# Tuning a minibinder against avidin-related protein 2

The target is chicken avidin-related protein 2, a relative of the biotin-binding protein avidin. Its site comprises a pocket lined with aromatic and polar residues, the surrounding loops, and a neighbouring strand and short helix.

Target sequence: ARKCSLTGEWDNDLGSIMTIGAVNDNGEFDGTYITAVADNPGNITLSPLLGIQHKRASQPTFGFTVHWNFSESTSVFVGQCFVDRSGKEVLKTKWLQRLAVDDISDDWIATRVGNNDFTRQHTVEE

Starting binder, 73 residues: DLERIIAEIRRRYPNGRIYDNAPVILVDDPEGRLIVYVLVELDGRRFYAEAILDPDGRITIRPVDPREVGIIG

This is the structural model for those sequences.
Amino acid sequence: ARKCSLTGEWDNDLGSIMTIGAVNDNGEFDGTYITAVADNPGNITLSPLLGIQHKRASQPTFGFTVHWNFSESTSVFVGQCFVDRSGKEVLKTKWLQRLAVDDISDDWIATRVGNNDFTRQHTVEE
Amino acid sequence: DLERIIAEIRRRYPNGRIYDNAPVILVDDPEGRLIVYVLVELDGRRFYAEAILDPDGRITIRPVDPREVGIIG
């Protein structure tokens, strides 16, 4: 079976950039996320992420949480690491974003669901 | 219904790039509306098209600033 690894740099379908470090023996990893959406243009804000993948799968499922440094919100991503027929790695994800609200009666407006695909980035931007 | 919303966004912004493969949906609207955000790029500017489909079938669309709506992808 083709092996799909989360470690490295990833570009998503909106232009966001994610870097995932080494995956340890428990399947745990950390990294950073730079969004192309909803951050100030011209500034780069790195937000930390922490996650875990299934250890023994060649195309593992995973989940990670992003702590956005520019927002009072948290996102959780769940997905799977695939190797496509051309040998390219793709992360297929769905996510939930929870915004902070001041009052519990506003709870209903605070959660959004979306999806993003990530592919390998071959060039590092400074 | 999502297909109708996307078609209406395309009609509203015919010269824009519509990121319709990455829609964002508000969870649990108590009034039964479908509220969808789709990223649009037009004239070098990125914004979310906020599309609301209410229970009577009406779709309303307005542009919102991604930083103000706080949707991050």
């Amino acid at each position: 079976a083709r092996k799909c690894s989360l470690t490295g740099e990833w570009d998503n379908d909106l232009g966001s950039i994610m870097t995932i470090g080494a995956v340890n023996d428990n399947g745990e990893f950390d990294g950073t996320y730079i969004t192309a959406v909803a951050d100030n243009p011209g500034n780069i804000t790195l937000s930390p992420l922490l996650g875990i993948q299934h250890k023994r799968a060649s195309q593992p499922t995973f989940g990670f949480t992003v702590h956005w440094n520019f927002s009072e919100s948290t996102s959780v991503f769940v997905g799977q690491c695939f190797v496509d027929r051309s040998g390219k790695e793709v992360l297929k994800t769905k996510w939930l974003q929870r915004l902070a609200v001041d009052d519990i009666s506003d709870d209903w407006i605070a959660t959004r669901v979306g999806n993003n695909d990530f592919t390998r980035q071959h060039t590092v931007e400074e | 219904d999502l297909e109708r919303i996307i078609a209406e966004i395309r009609r509203r912004y015919p010269n824009g790039r519509i990121y319709d493969n990455a829609p964002v949906i508000l969870v649990d609207d108590p009034e039964g509306r479908l509220i969808v955000y789709v990223l649009v790029e037009l004239d070098g500017r990125r914004f979310y098209a906020e599309a609301i489909l209410d229970p009577d079938g009406r779709i309303t669309i307005r542009p919102v600033d991604p930083r103000e709506v706080g949707i991050i992808g």

All structures and outcomes here are computed, and none has been tested by experiment.

At the start, binder residues 24 to 27 run alongside the target strand holding Thr111 to Val113, while the binder's tail, Val69 to Gly73, reaches into the pocket. Each candidate makes its swaps in the running best, initially this starting binder.

## 1. I25T+L26V+G70P

Q: What comes of two smaller side chains in the first strand and a proline in the tail?

A: The modelled interface deteriorates. Binder Thr25 keeps the backbone pairing with target Val113, but Val26 only grazes target Trp108 and Ile109, which leucine rested against. Binder Pro70 trades a backbone hydrogen bond to target Gln97 for packing. Either loss could contribute.

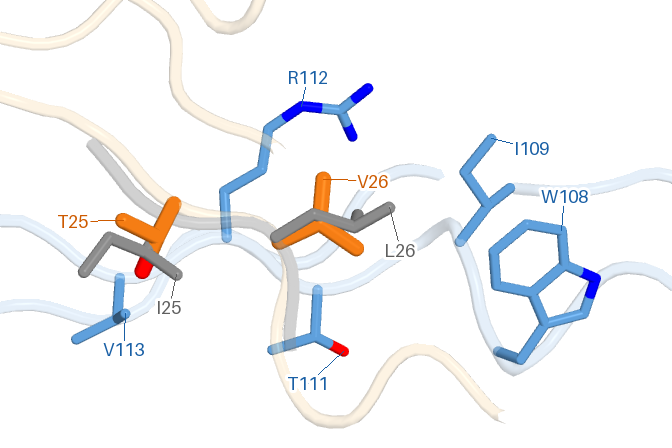
L26V and I25T, with old side chains gray, new ones orange, and target residues including Trp108, Ile109 and Val113 blue. Throughout, dashed lines are the polar contacts of just the one model drawn; a bond that most other predictions lack is treated as absent in the text.

## 2. V27P+P66I

Q: What if one loop gains a proline and another gives one up?

A: Predicted affinity is higher, and this becomes the running best. Binder Pro27 lacks an amide hydrogen and loses valine's backbone bond to target Thr111, keeping contact only with Val113. Binder Ile66 covers target Val37 as well as Ala38, and binder Arg67 forms a salt bridge with target Asp39. These gains may outweigh the lost bond, though neither swap is tested alone.

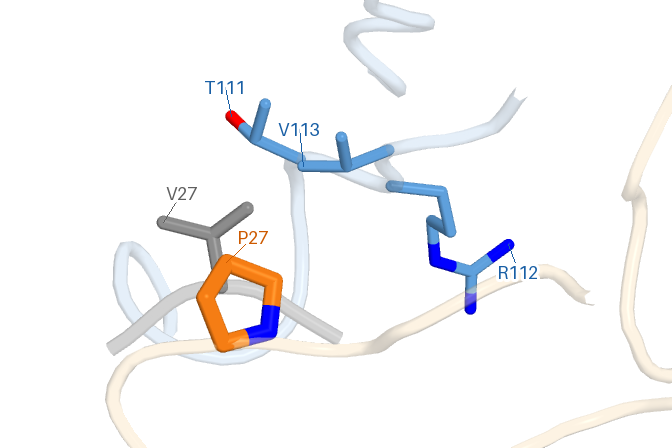
V27P beside target Thr111, Arg112 and Val113.

## 3. Y19F+D56R

Q: Does it matter if one loop loses a hydroxyl and another reverses a charge?

A: Predicted affinity is about the same, so the running best stays. Binder Phe19 lies against target Leu14 as tyrosine did, suggesting that the hydroxyl is dispensable. Binder position 56 makes no lasting target contact with either charge.

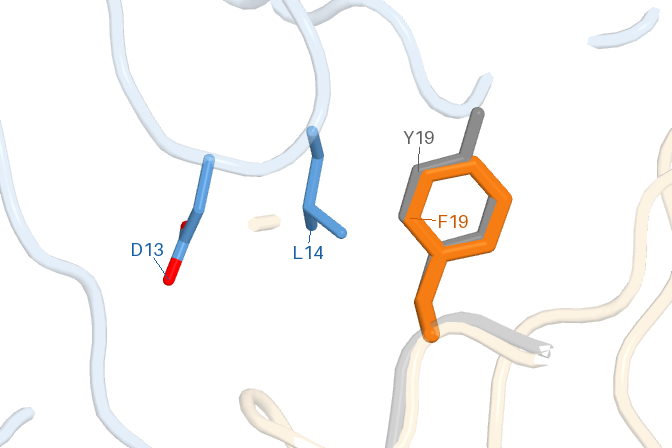
Y19F with target Asp13 and Leu14.

## 4. V24T+L26V

Q: How does the first strand take a polar threonine and a shorter hydrophobic side chain?

A: This candidate is expected to be a weaker binder. Binder Thr24 still meets target Trp95 and Arg112, but a hydroxyl replaces a methyl group, probably a poorer match for the aromatic ring. Binder Val26 retains target Ile109, while binder Ile71 loses target Arg112.

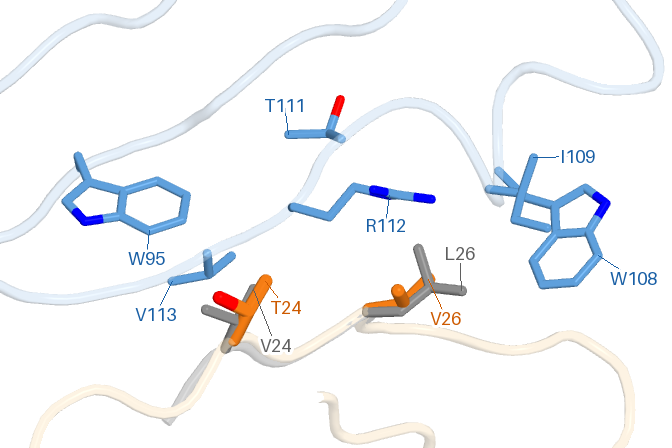
L26V and V24T near target Trp95, Ile109 and Arg112.

## 5. P23T+I71Q

Q: What follows when polar residues replace a loop proline and a tail isoleucine?

A: Predicted affinity is far lower, and the binder can no longer be placed reliably. Previously, binder Pro23 brushed target Val113 to Asn115, and binder Ile71 leaned on target Arg112. Lost rigidity or lost hydrophobic packing could be responsible, but there are no dependable new contacts to judge by.

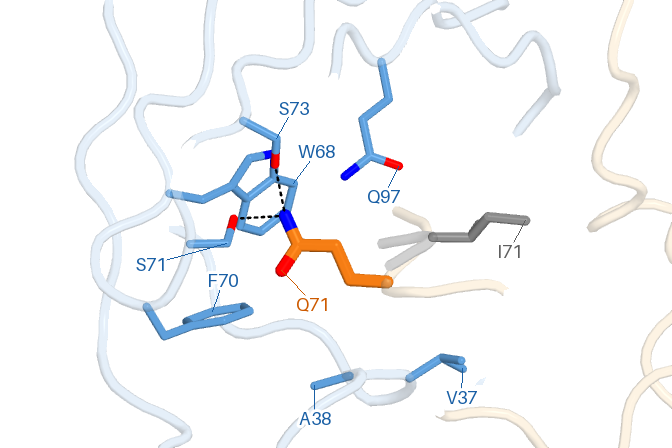
I71Q with target residues including Trp68, Phe70 and Gln97.

## 6. Y19M+P30L+R46F

Q: How do methionine and leucine in the loops fare alongside phenylalanine in the third strand?

A: The modelled interface deteriorates sharply, leaving no trustworthy bound arrangement. In the running best, binder Tyr19 touches target Leu14, binder Pro30 touches target Trp108, and binder Arg46 hydrogen-bonds to the target backbone at Leu14 and Ala36. Phenylalanine's side chain cannot make those bonds, although any of the swaps could share the blame.

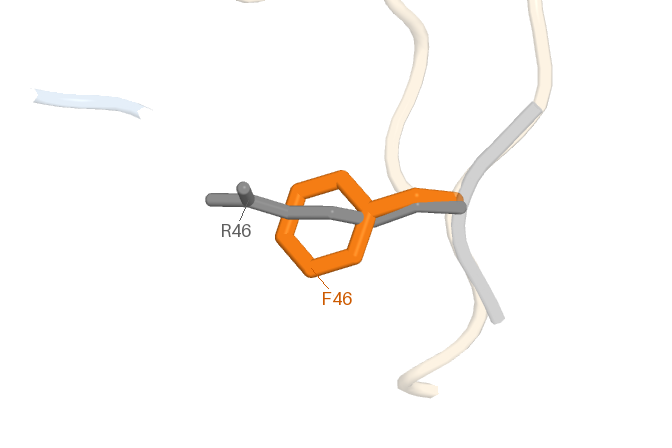
R46F, with the old binder laid onto the new pose and no target residue near enough to draw.

## 7. Y19F+V24T

Q: What happens when a hydroxyl leaves loop position 19 and another appears at strand position 24?

A: A weaker binder is expected. Binder Phe19 keeps target Leu14, and binder Thr24 keeps target Trp95 and Arg112, so the contacts offer little explanation. Since Y19F looks harmless in candidate 3, suspicion falls on threonine, whose hydroxyl may be costly to bury.

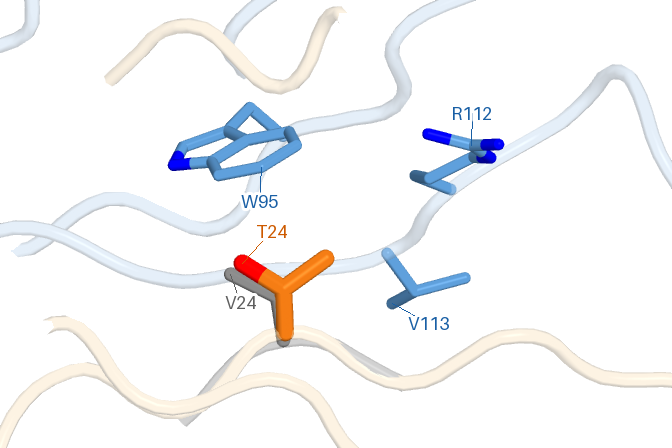
V24T beside target Trp95, Arg112 and Val113.

## 8. G70N+G73Q

Q: What if both tail glycines acquire amide side chains?

A: The modelled interface holds about level, and neither swap is kept. Binder Asn70 hydrogen-bonds to target Ser71. Binder Gln73 settles among target Trp68, Phe77 and Trp95 and bonds to Ser75. Losses along the target loop from Val37 to Asp39, including the salt bridge, may offset these gains.

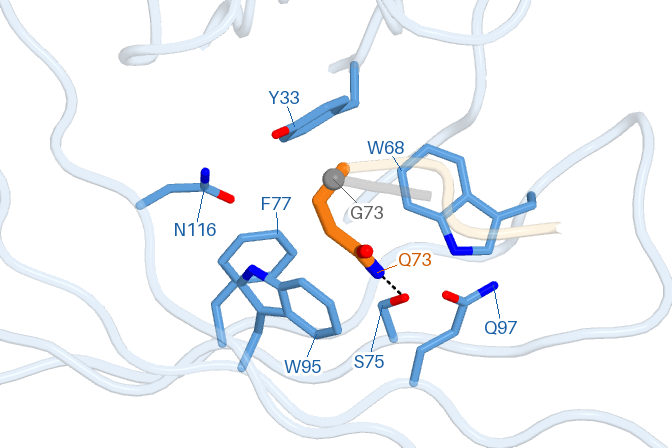
G73Q among target residues including Trp68, Ser75, Phe77 and Trp95.

## 9. I66L+G70P

Q: What is the effect of leucine at loop position 66 together with a stiffer tail?

A: Predicted affinity is lower. Binder Leu66 touches target Ala38 but misses Val37, perhaps because it branches differently from isoleucine. Binder Pro70 keeps the bond to target Gln97 this time and reaches Leu99, yet neighbouring binder Val69 loses its backbone bond to target Arg112.

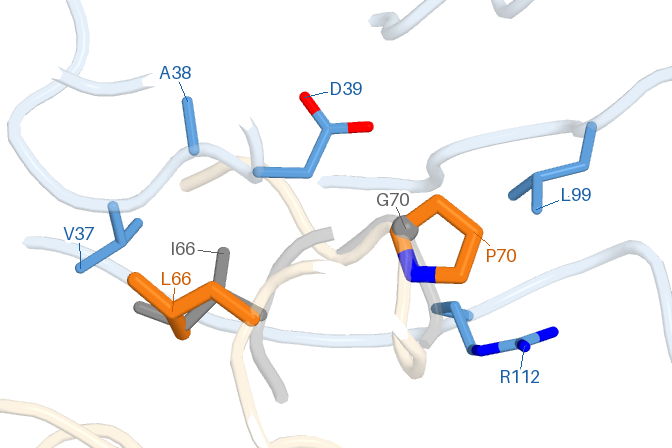
G70P and I66L with target Val37, Ala38, Asp39, Leu99 and Arg112.

## 10. A22S+D65N

Q: Does adding a small hydroxyl to one loop and neutralising an acid in another change anything?

A: The modelled interface improves slightly, and both swaps enter the running best. Binder Ser22 keeps alanine's contact with target Leu14 and adds a hydrogen bond to Asp13. Binder Asn65 only skims target Asp39, but may ease repulsion there. Binder Arg67 loses its salt bridge, possibly limiting the gain.

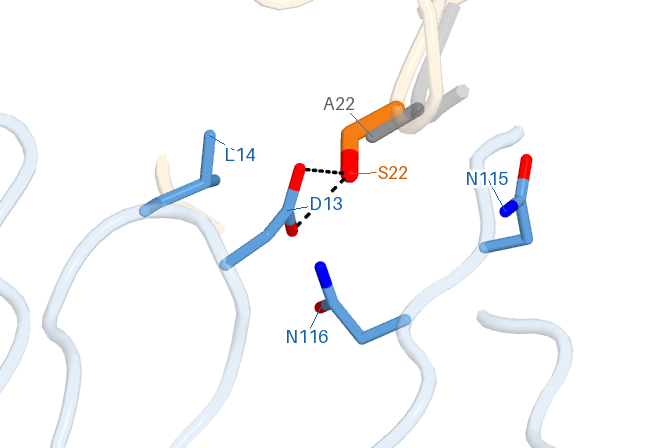
A22S near target Asp13, Leu14, Asn115 and Asn116.

## 11. S22A+V24I+I66P

Q: What if two loop positions revert while the strand valine grows to isoleucine?

A: The result is expected to be a weaker binder. Binder Ala22 cannot supply serine's bond to target Asp13, and binder Pro66 retains only Val37 in the target loop. Binder Ile24 has the same partners as valine, so its extra bulk brings no evident benefit.

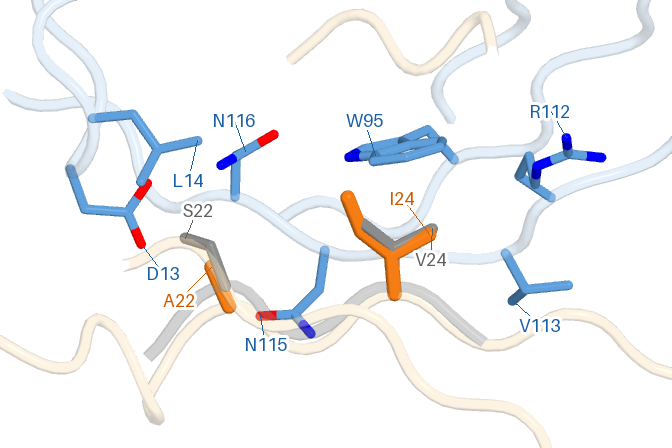
V24I and S22A with target residues including Asp13, Leu14, Trp95 and Arg112.

## 12. Y19F+P27V+N65E

Q: How do the loops respond to phenylalanine, a restored valine and a glutamate?

A: Predicted affinity ends up lower. Binder Val27 regains its backbone bond to target Thr111, but binder Glu65 puts a negative charge near target Asp39, and binder Phe19 loses touch with target Asp13. Repulsion is a plausible cause, though it is not isolated.

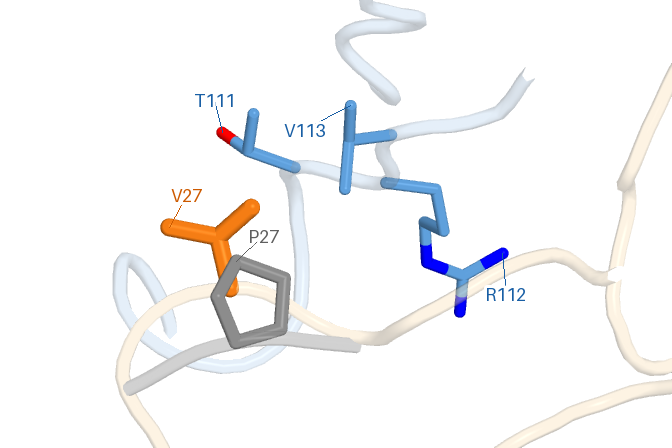
P27V alongside target Thr111, Arg112 and Val113.

## 13. R46Y+G73F

Q: What do aromatic rings do in the third strand and at the tail's tip?

A: This candidate is expected to be a much weaker binder. Binder Phe73 finds target Leu14 and Trp95. Binder Tyr46, however, merely rests on target Ala38, giving up arginine's bonds to the Leu14 and Ala36 backbone. Together with candidate 6, this suggests that Arg46 is an anchor, although the ring at the tip may also fit poorly.

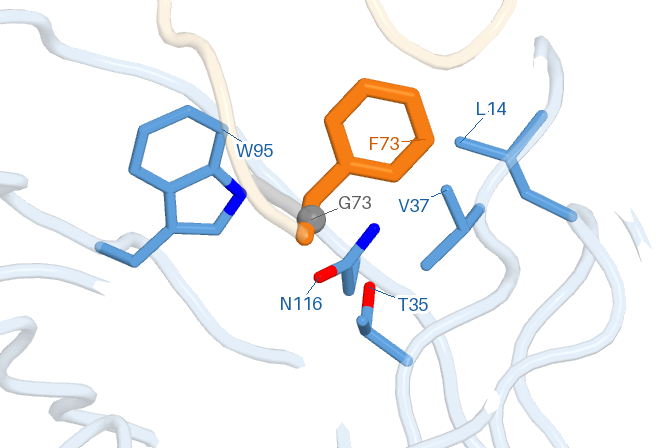
G73F amid target Leu14, Thr35, Val37, Trp95 and Asn116.

## 14. S22T+P27I+N65Y

Q: Where do bulkier side chains at three loop positions lead?

A: The modelled interface deteriorates. Binder Thr22 touches target Asp13 without serine's hydrogen bond. Binder Ile27 restores pairing with target Thr111 and binder Tyr65 meets target Asp39, but binder Asn21 and Ile72 lose contacts elsewhere. Again, recovering the strand bond is not enough.

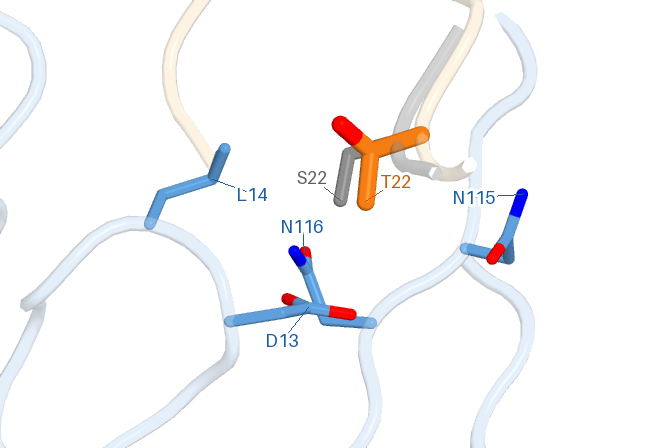
S22T next to target Asp13, Leu14, Asn115 and Asn116.

## 15. E3D+Y19F+G73Q

Q: What about a shorter acid in the helix, phenylalanine in the loop and glutamine at the tip?

A: Predicted affinity is higher, and all three swaps are kept. Binder Asp3 has no steady target contact, and Phe19 keeps tyrosine's partners. Binder Gln73 loses glycine's backbone bond to target Tyr33, but nestles against Leu14 and Trp95 and hydrogen-bonds to Asn116. It is the likeliest contributor, though its different placement and level outcome in candidate 8 suggest that context matters.

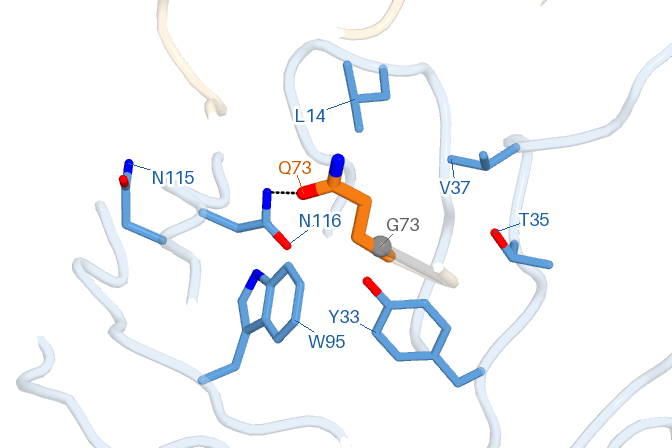
G73Q with target residues including Leu14, Tyr33, Trp95 and Asn116.

## What this target wants

The overall best is candidate 15, carrying E3D+Y19F+A22S+V27P+D65N+P66I+G73Q. Its interface is confidently predicted, and it is expected to be a far stronger binder than the start.

Final sequence: DLDRIIAEIRRRYPNGRIFDNSPVILPDDPEGRLIVYVLVELDGRRFYAEAILDPDGRITIRPVNIREVGIIQ

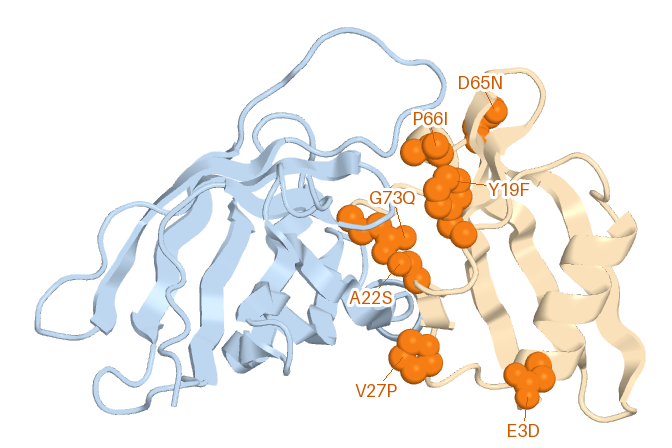
The final complex, with the target pale blue, the binder pale orange and side chains that differ from the start as orange spheres.

Along the target strand, the predictions favor backbone pairing through binder Ile25, flanked by hydrophobic Val24 and Leu26 and followed by Pro27. Near target Asp13 and Leu14, they favor an aromatic ring at binder position 19 and a small hydrogen-bonding serine at 22.

The target loop from Ala36 to Asp39 appears best served by binder Arg46 bonding to its backbone, Ile66 covering its nonpolar side chains, and a modest, neutral residue at 65. In the tail, the predictions favor flexible Gly70, hydrophobic Ile71 and Ile72, and a terminal glutamine that suits the pocket's mixed aromatic and polar lining.

They disfavor rings at binder position 46, polarity at 24 or 71, a shorter side chain at 26, proline at 70 and negative charge at 65. Because every swap comes in combination, each of these preferences remains an inference.